# Recognition of an HTH luxR-type domain-containing protein by a helical minibinder

The starting design was a 71-residue, three-helix minibinder directed against an HTH luxR-type domain-containing protein.

Target sequence: MESVSFTILAADPISGAGAAALLRPYPTVSLLAAECGAEADVLLVLAGEITAETLDSIERAVRDAANPRMRVVLVGDMVRKQHLLRAVNCGLISLIPRREASTERLLRAVIGARDGRAELPTQGAAWLLDWARTVQSDVLTPIGLTTNGLVTREVEVIKLLADGLETAAIAQRLNYSERTIKNIIYGAMSRLQLRNRAHAVAYAFRTGVI

Starting binder sequence: MSELQKEIKEFLKESIFYLKEGKENGRLTEKHKKFLKNFFELFKIVYKQEYGVDEEDEITKLFNEFLSLVQ

The two are predicted to dock like this:
């Protein structure tokens, strides 16, 4: 069985040396020398509190990596959502709180990272969905906007509002939950500072989208 | 299907819609593709691990649809 190569990025040399010593006895993983770290399958990052400086260091290491699929196993306490999103863009696959960083946990995370296995600190899907709403607002919505500031989905919903349909009927027509329809309407109104649904319909008429 | 799974399904359907709009209007850049691929790949991995599902799962298929459109 081929071993998983890794390199260590540590804010503190003692933490780095400690992790190296803990993992050295296990032939399933192979710690690369610092000067060869660009060749690693896995970047094992040891931090206390995860800071902007932590992410700067990770980004530099990933930029210098020869392996474009190098995965990041981050040991530390994630505080800000912006840091999580930056880490994901660098290939984050596992986040281990400092208090949970045992030899067994580190070994499993490093091996799992090459196998595409994620280890996250909470109910991972719920946690990622919470962050995914930021992805939607900051990335997906802006790329989908038309020149009048509405996306096609919002125009569809507003047309049905203009036809006099209630949100339950719109949901049924478009095969969505009523909650989704309400969120679409509210999102458009909030983004464009429209006061109510009548205002949203009027805006759509004035801009020619309906 | 759990309430969380329903929320994930709705989120994916909405995200696919926005992604298609971004592709049609030319606003989907290579930086967007890299980030979206990384995020949704991780989200799919975690979803499959948490729910013990395979590629035939309805929500897994939505993840795959999104990822195919990104690339």
């Amino acid at each position: 069985m081929e071993s998983v190569s890794f390199t260590i990025l540590a804010a503190d040399p003692i933490s780095g040396a400690g992790a190296a010593a803990l993992l050295r006895p296990y032939p399933t993983v192979s710690l690369l020398a610092a000067e060869c770290g660009a060749e690693a399958d896995v970047l094992l990052v040891l931090a206390g509190e995860i800071t902007a400086e932590t992410l700067d260091s990770i980004e530099r290491a990933v930029r210098d990596a020869a392996n474009p699929r190098m995965r990041v196993v981050l040991v530390g306490d994630m505080v800000r959502k912006q840091h999580l999103l930056r880490a994901v863009n660098c290939g984050l696959i596992s986040l281990i709180p400092r208090r949970e960083a045992s030899t067994e946990r580190l070994l499993r995370a490093v091996i799992g990272a090459r196998d595409g296995r994620a280890e996250l600190p909470t109910q991972g899907a719920a946690w990622l969905l919470d962050w995914a709403r930021t992805v939607q607002s900051d990335v997906l919505t802006p790329i989908g906007l038309t020149t009048n500031g509405l996306v096609t989905r919002e125009v569809e919903v507003i047309k049905l509002l203009a036809d006099g349909l209630e949100t339950a009927a719109i949901a049924q027509r478009l095969n969505y939950s009523e909650r989704t329809i309400k969120n679409i309407i509210y999102g458009a109104m909030s983004r464009l500072q429209l006061r109510n649904r009548a205002h949203a319909v009027a805006y759509a008429f004035r801009t020619g989208v309906i | 299907m759990s309430e969380l799974q329903k929320e994930i399904k709705e989120f994916l359907k909405e995200s696919i819609f926005y992604l298609k709009e971004g592709k049609e209007n030319g606003r989907l850049t290579e930086k967007h593709k890299k980030f979206l691929k990384n995020f949704f790949e991780l989200f799919k991995i975690v979803y499959k691990q948490e729910y013990g599902v395979d590629e035939e799962d309805e929500i897994t298929k939505l993840f795959n649809e999104f990822l195919s459109l990104v690339q």

The binder's first two helices lay along the target helix spanning G124 to G144. Binder residues F11, F35, F39, L42, F43 and V46 covered a largely nonpolar surface that included target V88, I93, L128, L129 and V135. Farther along, binder Y18 rested on target L140, and R27, in a binder loop, reached target L145.

All structures, and all gains, losses and ties, were computational estimates rather than measurements. Each step tested a mutation on the incumbent, the best design up to that point.

## 1. L42->A

Binder L42, in helix 2, packed against target I93 and L128. When L42->A was modeled, the complex was destabilized, and the starting design remained the incumbent.

Alanine only grazed target L120, and nearby binder N38 and Q49 lost hydrogen bonds to the target backbone. A methyl group was probably too short to fill the nonpolar space that leucine had occupied.

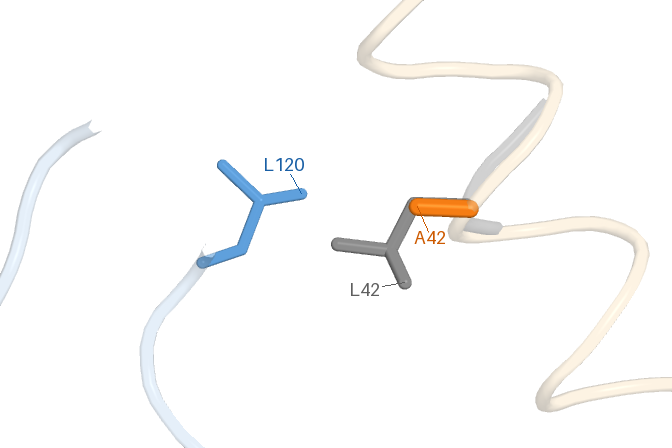
L42->A beside target L120, with the old side chain in gray (overlaid on the new pose), the new one in orange and the target in blue. Only one of the repeated predictions is pictured each time, with dashes for its possible hydrogen bonds; the description keeps to bonds found in a majority of the models.

## 2. L19->M

Binder L19, in helix 1, had no persistent target contact. L19->M tended to leave predicted binding alone and was not kept.

Methionine brushed target L140. Exchanging similar hydrophobic groups at the margin of the interface apparently mattered little.

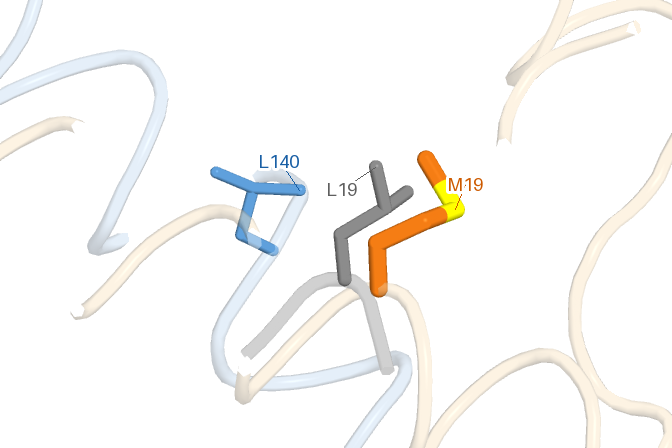
L19->M near target L140.

## 3. F35->L

Binder F35, in helix 2, touched target L85, N89, V135 and V139. The F35->L variant looked like a better binder in the prediction and became the incumbent.

Leucine retained L85 and N89 but gave up the valines. Meanwhile, binder H32 settled against target V139, and binder L19 against target L140. Removing the bulky ring may have let these neighbors seat more closely.

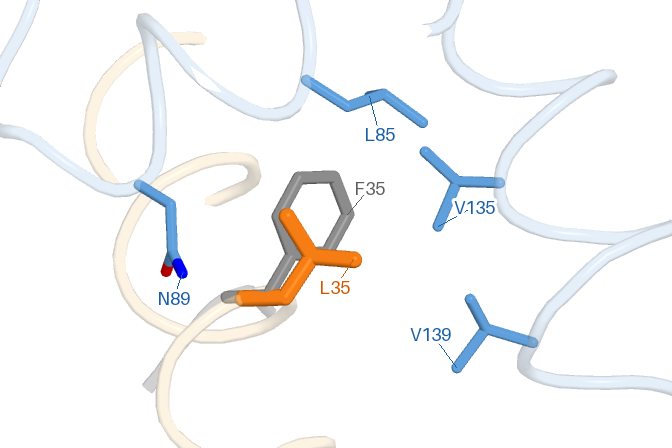
F35->L among target L85, N89, V135 and V139.

## 4. F43->E

Binder F43, in helix 2, lay against target L128, L129 and A132. F43->E made predicted binding weaker and was discarded.

Glutamate kept only L128, and binder F11 lost touch with target L129 and R133. The likely cost was replacing a broad hydrophobic ring with a carboxylate, which is expensive to strip of water.

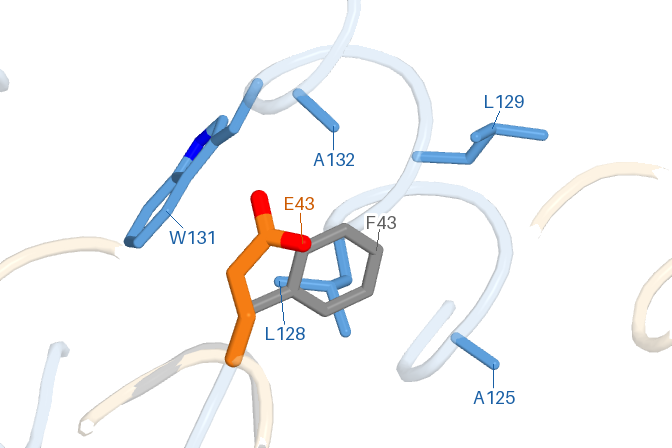
F43->E facing target L128, L129 and A132.

## 5. K13->R

Binder K13, in helix 1, hydrogen-bonded to the backbone of target N175 and leaned on target Y176. With K13->R in place, the modeled binder appeared to match the incumbent, which stood.

Arginine reproduced both interactions, suggesting that either long, basic side chain could serve.

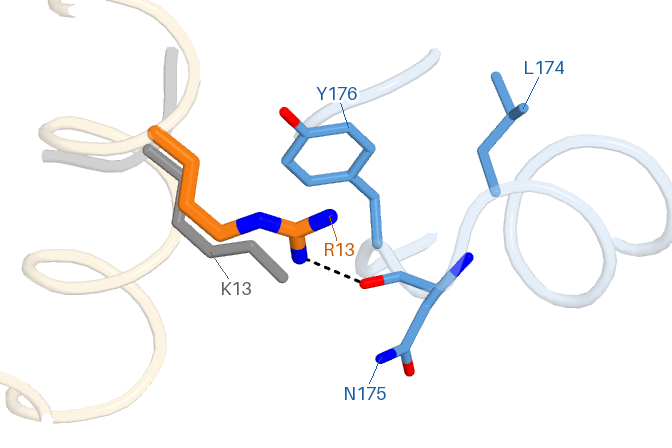
K13->R beside target N175 and Y176.

## 6. E3->D

Binder E3, at the start of helix 1, made no steady contact with the target. When E3->D was modeled, the complex was essentially unaffected, and the mutation was dropped.

Aspartate was equally unengaged, so shortening the acid presumably had nothing to disturb.

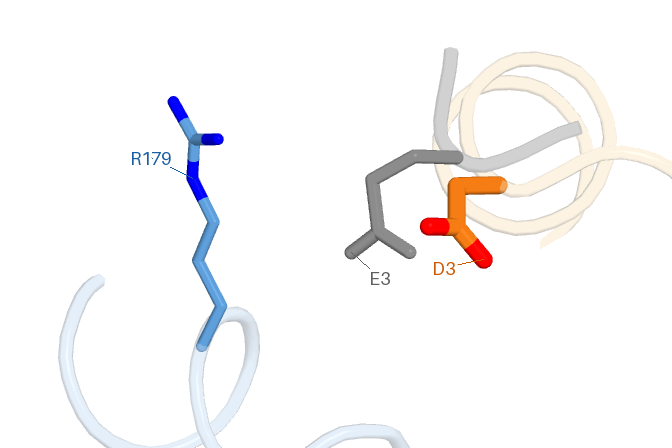
E3->D with target R179.

## 7. E7->D

Binder E7, in helix 1, formed a salt bridge with target R133. E7->D had little effect on computed binding, and the incumbent was retained.

Aspartate paired with target R179 instead. With another arginine within reach, one ion pair seems to have compensated for the other.

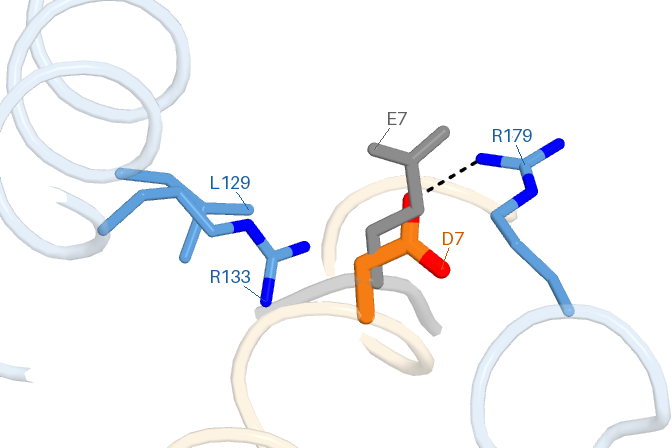
E7->D with target L129, R133 and R179.

## 8. I8->V

Binder I8, in helix 1, lightly touched target A125 and L129. The I8->V variant looked like a worse binder in the model and was set aside.

Valine grazed only L129. So small a change in contacts did not readily explain the loss, although the missing carbon may have supported packing within the binder.

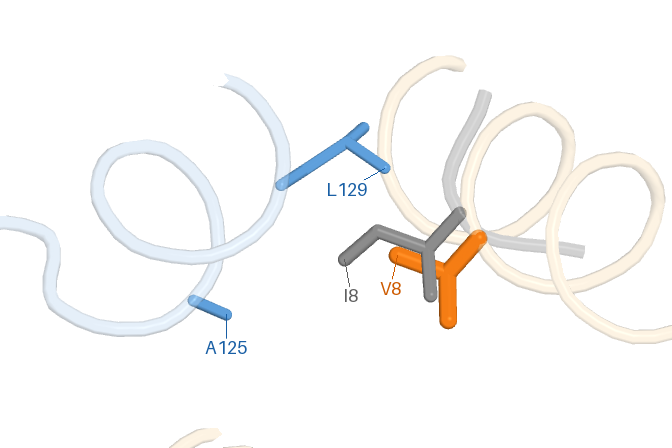
I8->V near target A125 and L129.

## 9. I45->R

Binder I45, in helix 2, skimmed target I93, G116 and A118. I45->R made predicted binding no different and was not adopted.

Arginine packed on G116 and hydrogen-bonded to its backbone, but also approached target R71. Repulsion between the positive charges may have canceled the benefit.

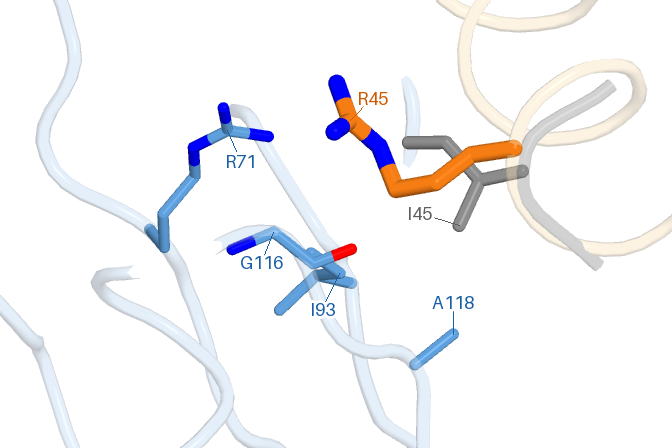
I45->R among target R71, I93, G116 and A118.

## 10. F43->H

This step returned to binder F43 and its patch of target L128, L129 and A132. With F43->H in place, the binder was predicted to underperform the incumbent, so phenylalanine stayed.

Like glutamate, histidine held only L128, and binder L19 and L35 also lost packing. An uncharged aromatic ring was evidently not enough if it was small and polar: the patch seemed to need phenylalanine's size and hydrophobicity.

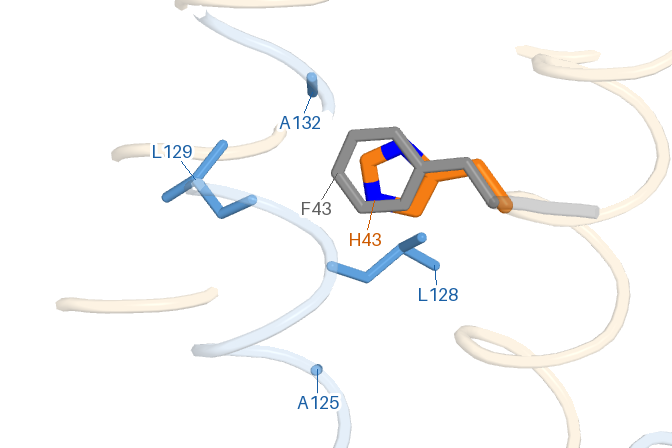
F43->H facing target L128, L129 and A132.

## 11. F11->Q

Binder F11, in helix 1, packed against target L129, A132, R133 and Q136. When F11->Q was modeled, the complex was stabilized, and this variant, which also carried F35->L, became the incumbent.

Glutamine preserved the packing on L129, A132 and R133 while hydrogen-bonding to Q136. Binder E14 and S15 also engaged Q136, although binder E10 lost its hold on target S177. The site was partly polar, and probably suited a side chain with a nonpolar stem and an amide tip.

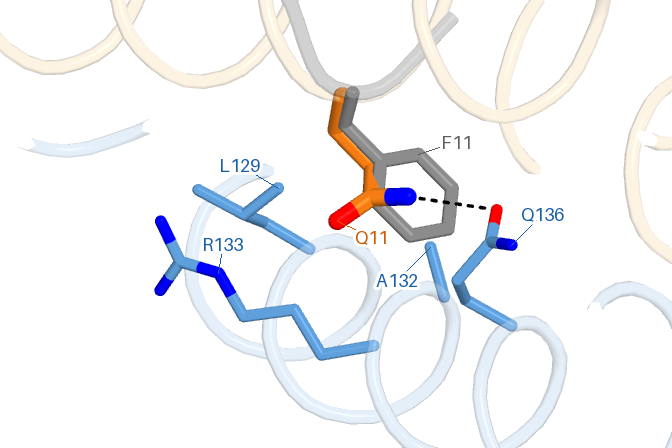
F11->Q against target L129, A132, R133 and Q136.

## 12. Q49->E

Binder Q49, late in helix 2, rested on target R117 and A118 and hydrogen-bonded to the A118 backbone. Q49->E tended to worsen predicted binding and was not carried forward.

Glutamate made no lasting contact, despite the neighboring arginine. Glutamine had probably donated its hydrogen bond to a backbone carbonyl, which a carboxylate cannot do.

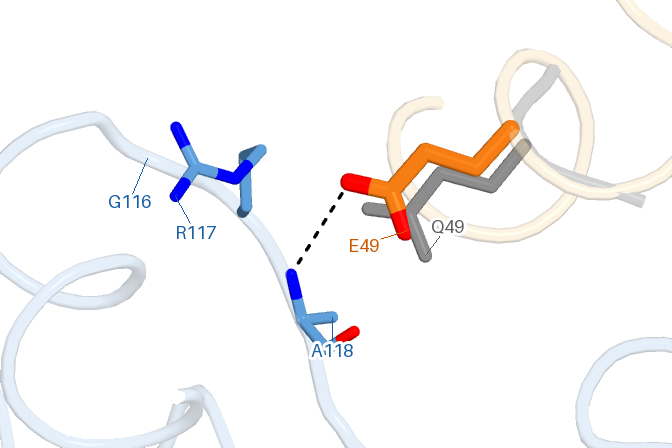
Q49->E beside target G116, R117 and A118.

## 13. L4->A

Binder L4, early in helix 1, covered target A125 and A126. The L4->A variant was computed to be a poorer binder than the incumbent and was discarded.

Alanine lost both partners and scarcely reached target L129, while binder E7 slipped off that leucine. The small target alanines likely required a large side chain opposite them to close the gap.

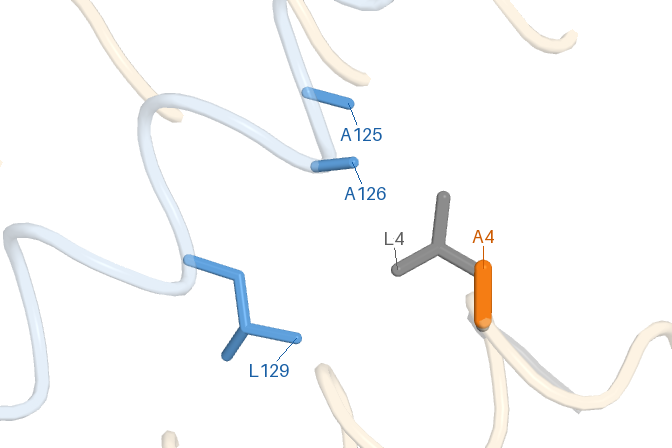
L4->A near target A125, A126 and L129.

## 14. E14->K

Binder E14, in helix 1, packed against target Q136. E14->K made no clear difference to predicted binding, and the incumbent stood.

Lysine kept the same contact. Tolerance of the charge reversal suggested that the aliphatic stem did the packing, whatever the tip.

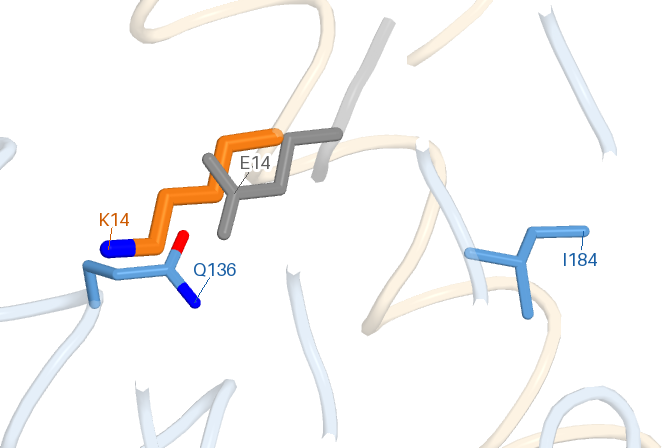
E14->K with target Q136 and I184.

## 15. E21->A

Binder E21, in helix 1, touched target G144 and hydrogen-bonded to target T152. With E21->A in place, the binder appeared to equal the incumbent in the prediction, and the mutation was not kept.

Alanine still touched G144 but lost the hydrogen bond, while binder E10 regained bonds to target S177. Either these changes balanced, or the T152 bond was worth little against competition from water.

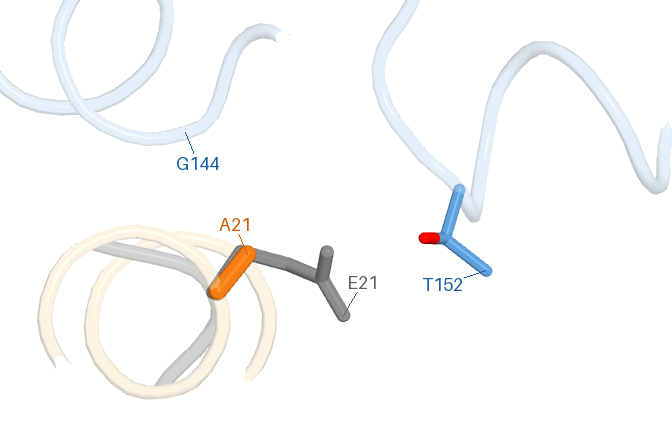
E21->A beside target G144 and T152.

## 16. E10->R

Binder E10, in helix 1, had no stable target partner in the incumbent. When E10->R was modeled, the complex was neither stabilized nor destabilized, and glutamate stayed.

Arginine found no partner either, which plausibly explained the indifference to charge.

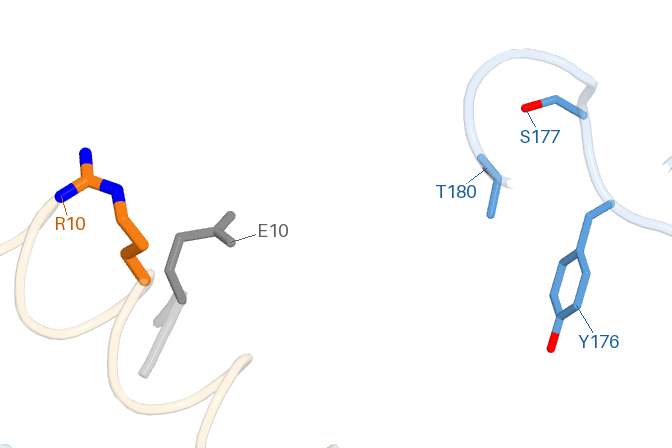
E10->R near target Y176, S177 and T180.

## 17. R27->K

Binder R27, in the loop after helix 1, packed on target I143 and L145 and hydrogen-bonded to the L145 backbone. R27->K left expected binding about level and was not adopted.

Lysine kept the I143 contact and the hydrogen bond, which apparently sufficed. The packing on L145 lapsed, as did the bond from binder N25 to the I143 backbone.

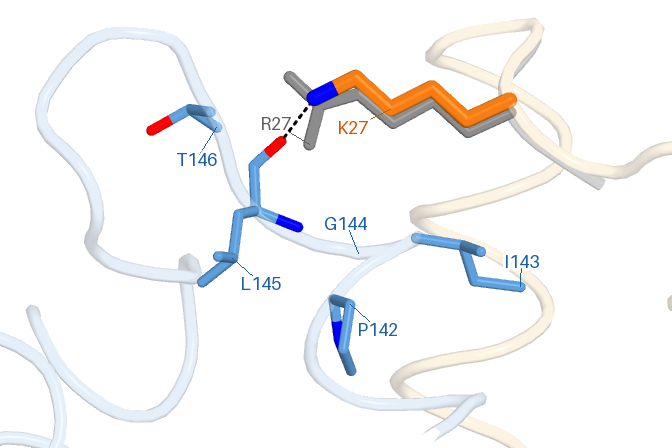
R27->K alongside target I143, G144 and L145.

## 18. L42->E

Binder L42 still bridged target I93 and L128. The L42->E variant looked like a far worse binder in the prediction and was rejected.

Glutamate touched I93 but not L128. Like alanine, it failed to reproduce leucine's packing, and it probably paid a further penalty for placing a charge among hydrophobic groups.

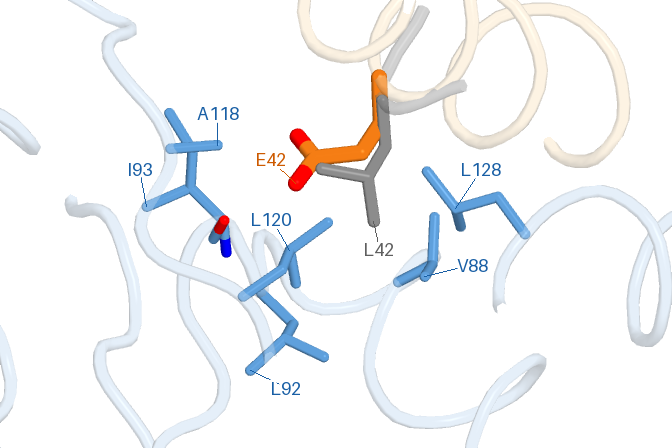
L42->E among target V88, L92, I93, L120 and L128.

## The resulting design

The best design carried F11->Q/F35->L. It was predicted to bind far better than the starting design, with a confidently modeled interface.

Final binder sequence: MSELQKEIKEQLKESIFYLKEGKENGRLTEKHKKLLKNFFELFKIVYKQEYGVDEEDEITKLFNEFLSLVQ

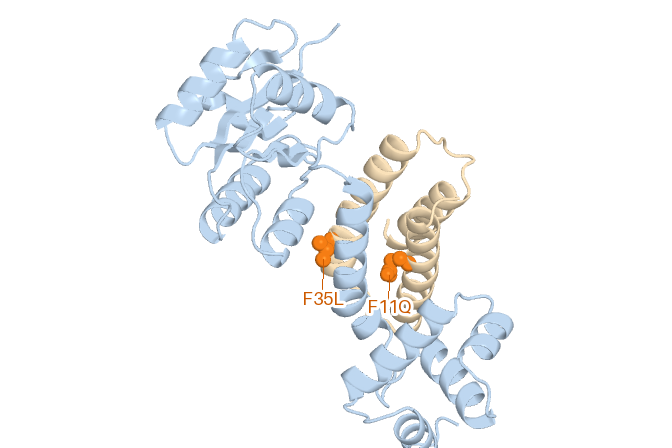
The final complex, with the target in pale blue, the binder in pale orange and the side chains of F11->Q/F35->L as orange spheres.

## What the target favored

The predictions favored a hydrophobic center on binder helix 2, with L42 against target I93 and L128, and F43 over target L128, L129 and A132. On helix 1, they preferred L4 and I8 to smaller replacements. Binder Y18, F39 and V46 also packed broadly but were never varied.

Larger was not always better. Leucine outperformed phenylalanine at binder position 35, and glutamine did so at position 11, where the target offered a hydrogen-bonding partner in Q136. Position 49 likewise favored an amide, directed at the target A118 backbone. Binder positions 3, 7, 10, 13, 14, 19, 21, 27 and 45 tolerated the substitutions tried without benefiting.

The changes to avoid, by these predictions, were shrinking positions 4, 8 or 42, making position 43 polar, turning Q49 into an acid and, above all, putting an acid in place of L42.